Designing a nanobody against a MobA/VirD2-like nuclease domain

The target was a MobA/VirD2-like nuclease domain-containing protein from Enterobacterales, possibly just one domain of the full protein. The site spanned a helix, a neighbouring strand, the loop between them and the N-terminal end of the chain.

Target sequence: MKGMQKIKRGKSFAGVAQYALKPGAHHKCDPVVIGGNMLGDSALELVAEFDRSKQLRPDVQKPIWHNSLRLPQGESLTNEQWKRIADDYMKRMGFGDTHLRCYVLHDDQAGQHIHIIVVV

Starting nanobody: QVQLVESGGGLVRPGGSLRLSCAASGSEHEFFGMGWYRQAPGKQRELVARIFLGDIINYADSVKGRFTISRDNAKNAVYLQMNSLKPEDTAVYYCNAYDFFGDPYDYWGQGTQVTVSS

Numbering runs sequentially along each chain, with no antibody scheme. Nothing here was measured: the structures were computed, and each change in binding reflects how a structure prediction model judged that variant's interface.

In the starting model, the binder's CDR2 lay against the target helix around I85, and CDR3 covered the strand around L69 and reached the N-terminus. Binder R50 and E30 formed salt bridges with target E75 and R92, respectively. Each design was built on the running best and compared with it. All swaps are in the binder.

1. Y105K, in CDR3, left computed binding about level. The tyrosine had rested against target K2, G3 and R70, whereas the lysine found no lasting partner, perhaps because those neighbours are largely positive too. Binder F101 took over at K2 and G3, which may have compensated. The swap was not kept.

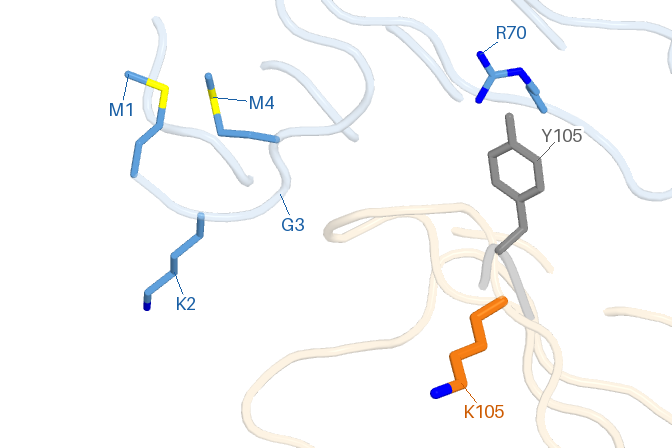
Y105K near target K2, G3 and R70, with the old side chain in gray, the new one in orange and target residues in blue. These views use one predicted model apiece and draw its polar contacts as dashes; the text counts only contacts that most of the models share.

2. F101V, also in CDR3, ranked about the same and was set aside. The phenylalanine had only grazed target M4, N67, Y89 and M93. The binder settled differently, with the valine brushing K2 and G3. The ring apparently had little grip to lose.

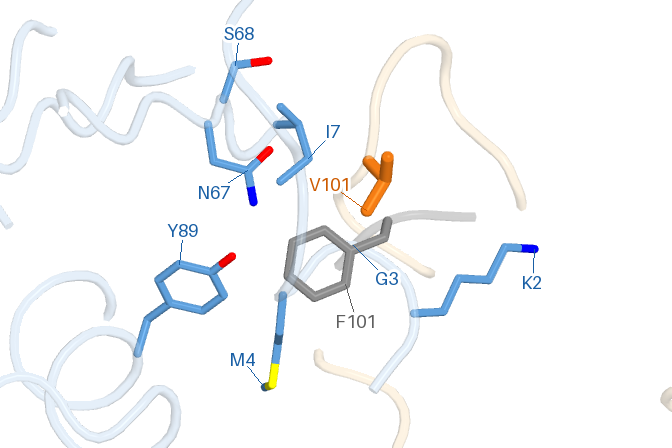
F101V with target K2, G3, M4, N67 and Y89.

3. With F101T, there was neither a predicted gain nor a loss. The small polar threonine made no consistent contact in place of the ring's faint ones, while binder L53 picked up target Y89. Position 101 again seemed to contribute little, and the running best stood.

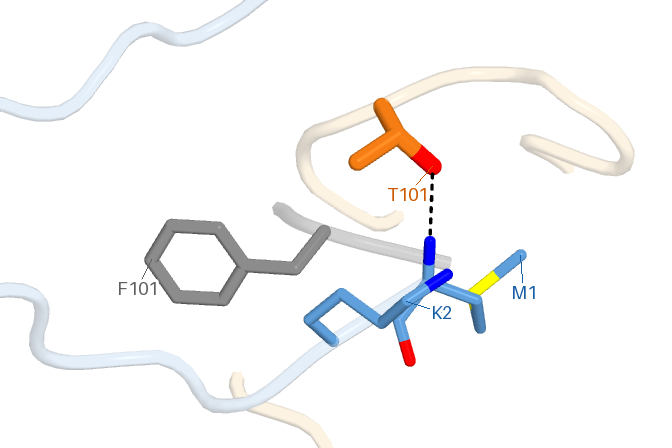
F101T near target M1 and K2, with the old binder superimposed on the new pose.

4. The CDR3 pair F100Y and Y105F performed much like the running best in silico. Tyrosine at 100 kept the contact with target Y89 but lost L69. Phenylalanine at 105 left K2, G3 and R70 for P72, which binder P104 also reached. The contacts were rearranged without evident benefit, and neither swap stayed.

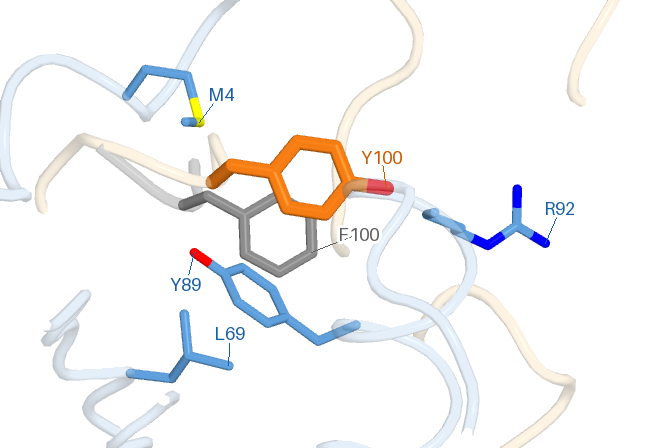
F100Y with target L69, Y89 and R92.

5. R50E with L53I, both in CDR2, gave a large predicted loss. R50 had paired with target E75, and L53 had lain against D88 and R92. The variant could not be placed reliably, so its contacts are unknown. Repulsion between two glutamates is a plausible cause, but the branched isoleucine may also have fitted the helix poorly. Both were dropped.

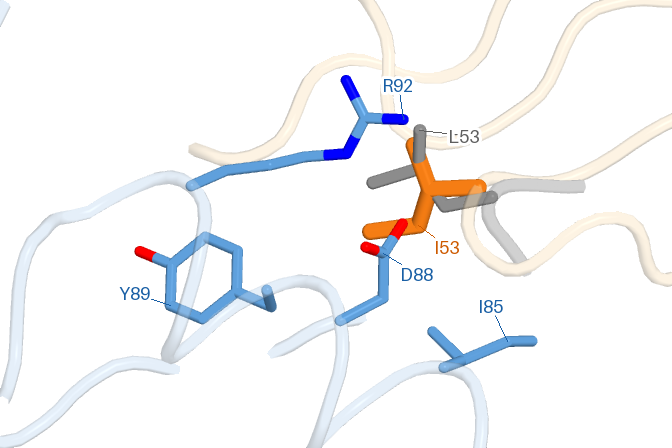
L53I beside target I85, D88, Y89 and R92.

6. I56T, in CDR2, was a poorer predicted binder and was discarded. The isoleucine had sat against target Q81, R84 and I85, and the model found no dependable arrangement with threonine. A hydroxyl was probably unwelcome on a patch formed by I85 and the hydrocarbon stems of its polar neighbours.

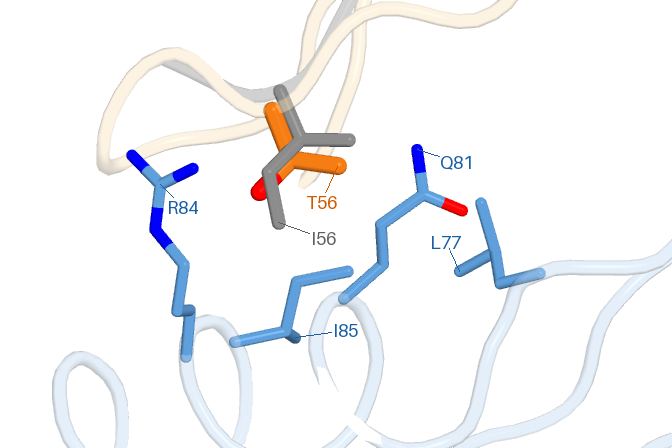
I56T with target L77, Q81, R84 and I85.

7. Computed binding held steady with R50Q. The salt bridge to target E75 became a hydrogen bond, binder Y98 added another to E75, and binder L53 reached target Y89. Neutral donors seemed able to stand in for the positive charge. The running best kept its arginine.

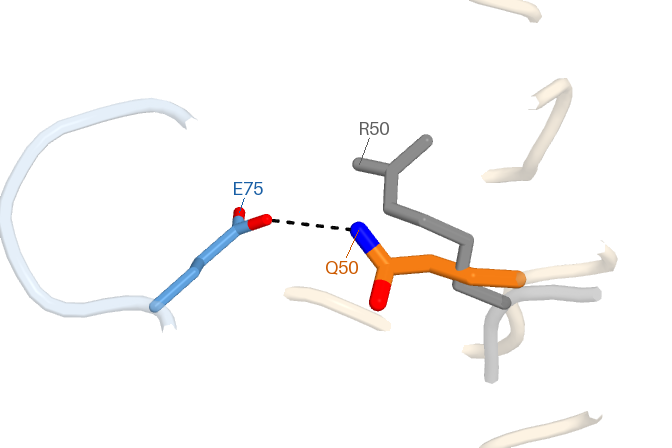
R50Q facing target E75.

8. R50S plus F100Y ranked level with the running best and was not adopted. The short serine hardly reached target E75, though binder Y98 again hydrogen-bonded to it. Tyrosine at 100 retained target L69 and Y89, added M93 and bonded to N67 through its backbone. These contacts may have offset the missing salt bridge, or the bridge may have mattered little.

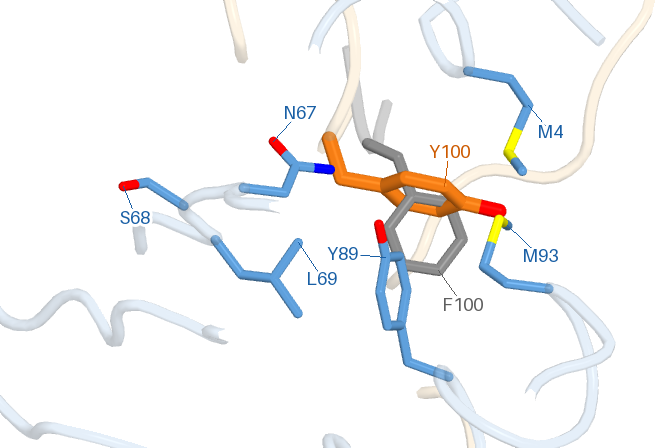
F100Y with target N67, L69, Y89 and M93.

9. F52R in CDR2 with Y98L in CDR3 underperformed badly in silico. F52 had nestled among target L71, L77 and I85, and Y98 had leaned on P72. No trustworthy pose emerged for the variant. Burying a charge in that hydrophobic cluster was the likelier problem, although this design did not separate the swaps. Neither was retained.

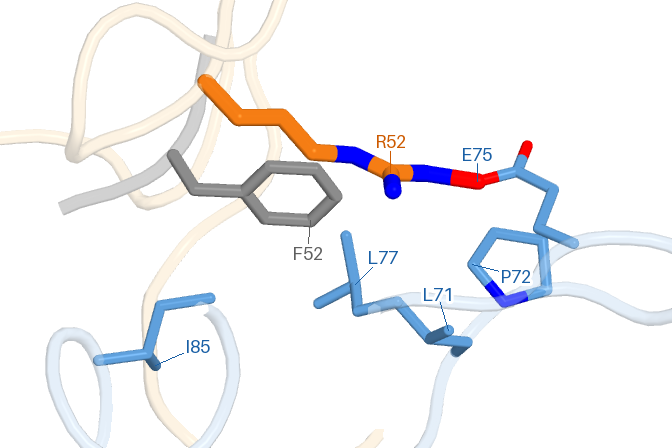
F52R among target L71, E75, L77 and I85.

10. R50Y sent computed binding sharply down and was rejected. Arginine's salt bridge to target E75 was given up, and the model could no longer dock the binder convincingly. Since glutamine had been tolerated, loss of charge alone was an unlikely explanation. The rigid, bulky ring may have crowded the target loop.

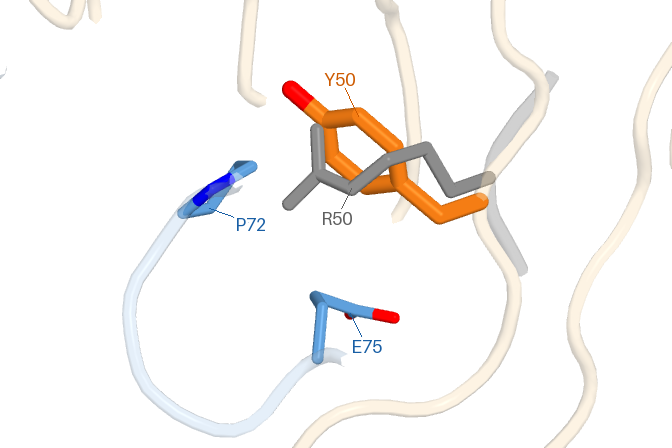
R50Y next to target P72 and E75.

11. E30Q, in CDR1, made no real difference to predicted binding. The salt bridge with target R92 faded to a glancing contact. Meanwhile, binder F100 gained a backbone hydrogen bond to target N67, and binder F101 met K2 and K6. The bridge looked replaceable, but the running best kept E30.

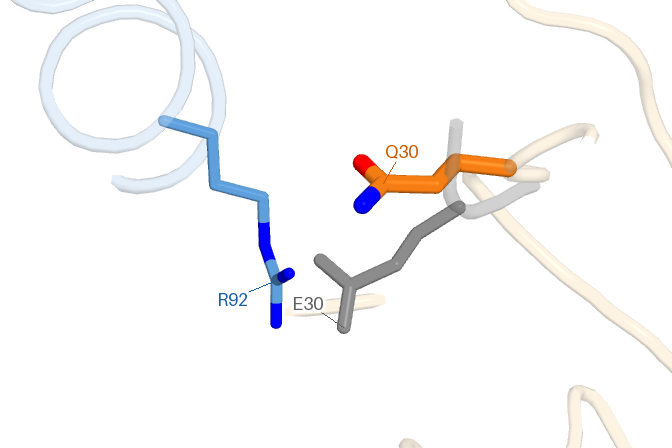
E30Q facing target R92.

12. F52Y produced a predicted gain and became the running best. The ring kept its contacts with target L71, L77 and I85, while the new hydroxyl allowed a hydrogen bond to E75. Tyrosine probably suited the spot because it served both the hydrophobic cluster and the acid at its edge. Binder N58 also bonded to the backbone of target S76, though binder F32 lost target L71 and binder G54 lost its bond to R84.

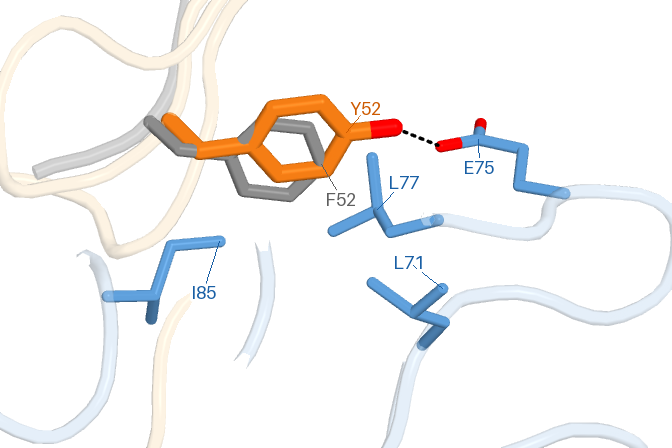
F52Y with target L71, E75, L77 and I85.

13. F100Q ranked better and was carried forward. In the running best, the phenylalanine had contacted only target L69. Glutamine kept that contact, extended to R70 and hydrogen-bonded to its backbone. An amide suits the exposed backbone of a strand, which may explain why it helped where the designs with tyrosine had not. Binder I57 also gained a backbone bond to target Q81, and the predicted gain came despite binder R71 approaching the like-charged target R92.

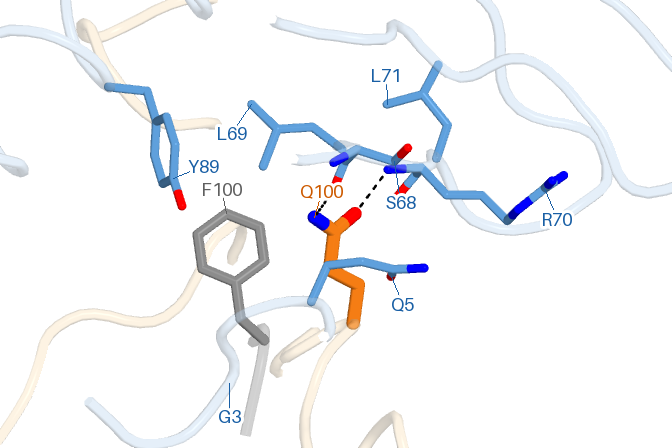
F100Q along target S68, L69, R70 and L71.

14. Computed binding went up with I56V and the CDR3 swap D106E, and both joined the running best. Valine touched the same target Q81, R84 and I85 as isoleucine. The aspartate had lacked a regular partner, and glutamate only skimmed target P72. These contacts explain little, and neither swap can be credited alone. Still, valine is about the size of threonine, suggesting that polarity was the trouble in design 6.

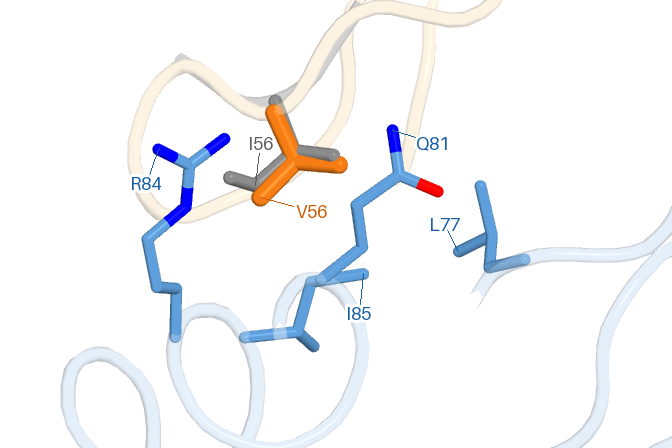
I56V with target L77, Q81, R84 and I85.

15. L53M was no better or worse as a predicted binder. Leucine had by then been resting only on target R92, and methionine added Y89. The flexible chain's extra reach apparently bought too little to register, and the swap was left out.

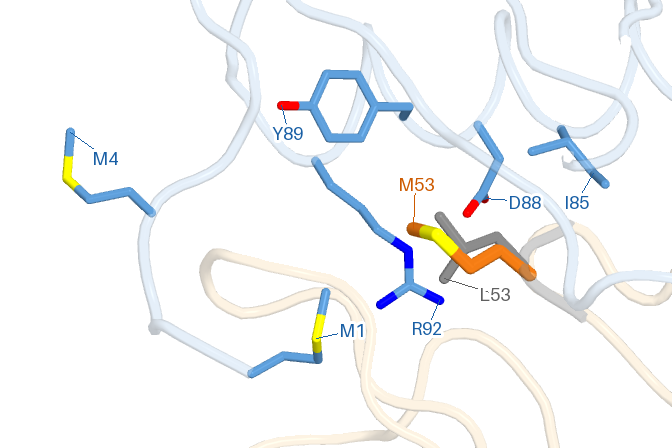
L53M beside target I85, D88, Y89 and R92.

16. L53F together with Y98L outperformed the running best in silico, and both were kept. Where leucine had touched only target R92, phenylalanine spread across I85, D88, Y89 and R92. Leucine at 98 retained target P72 but gave up the tyrosine's contact with L71 and its hydrogen bond to the R70 backbone. Binder Q100 gained target Y89 and a backbone bond to N67, while binder F32, R50 and I57 each shed a contact. The broad ring on the helix is an appealing explanation, but neither swap was tested alone. The tolerance of Y98L here also pointed to F52R as the problem in design 9.

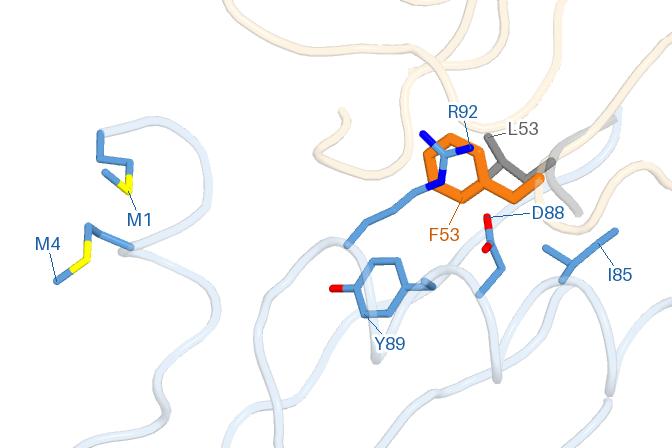
L53F against target I85, D88, Y89 and R92.

The best design overall carried F52Y, L53F, I56V, Y98L, F100Q and D106E. It was a far better predicted binder than the start, and its interface was modelled with confidence.

Final nanobody: QVQLVESGGGLVRPGGSLRLSCAASGSEHEFFGMGWYRQAPGKQRELVARIYFGDVINYADSVKGRFTISRDNAKNAVYLQMNSLKPEDTAVYYCNALDQFGDPYEYWGQGTQVTVSS

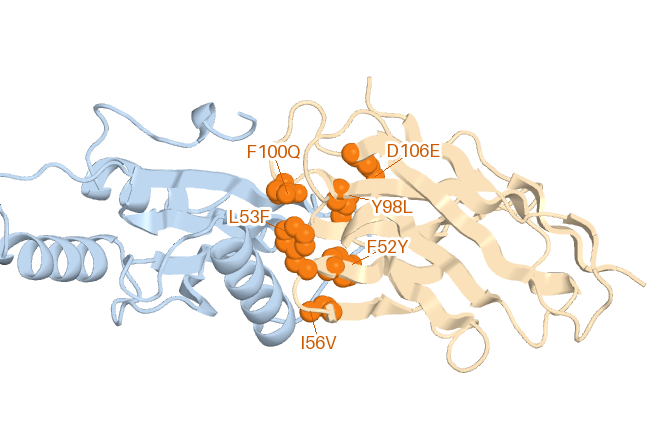
The final complex, with the target in pale blue, the binder in pale orange and side chains that differ from the start as orange spheres.

For this target, the predictions favored hydrophobic cover with well-placed hydrogen bonds at its edges. Binder position 52 did best with tyrosine, covering target L71, L77 and I85 while bonding to E75. Position 56 suited a branched nonpolar side chain against the helix, and position 100 favored glutamine beside the strand at target N67 to R70. Phenylalanine at 53, leucine at 98 and glutamate at 106 belonged to favorable pairs, so their individual value is uncertain.

Target E75 had polar partners in binder Y37, R50 and Y52, but position 50 did not have to be positive, as glutamine served equally well in the models. Binder positions 30, 101 and 105 tolerated the swaps tried. The predictions argued against tyrosine at 50 and threonine at 56 and, less certainly because they came in pairs, against an acid at 50 facing target E75 or arginine at 52 in the hydrophobic cluster.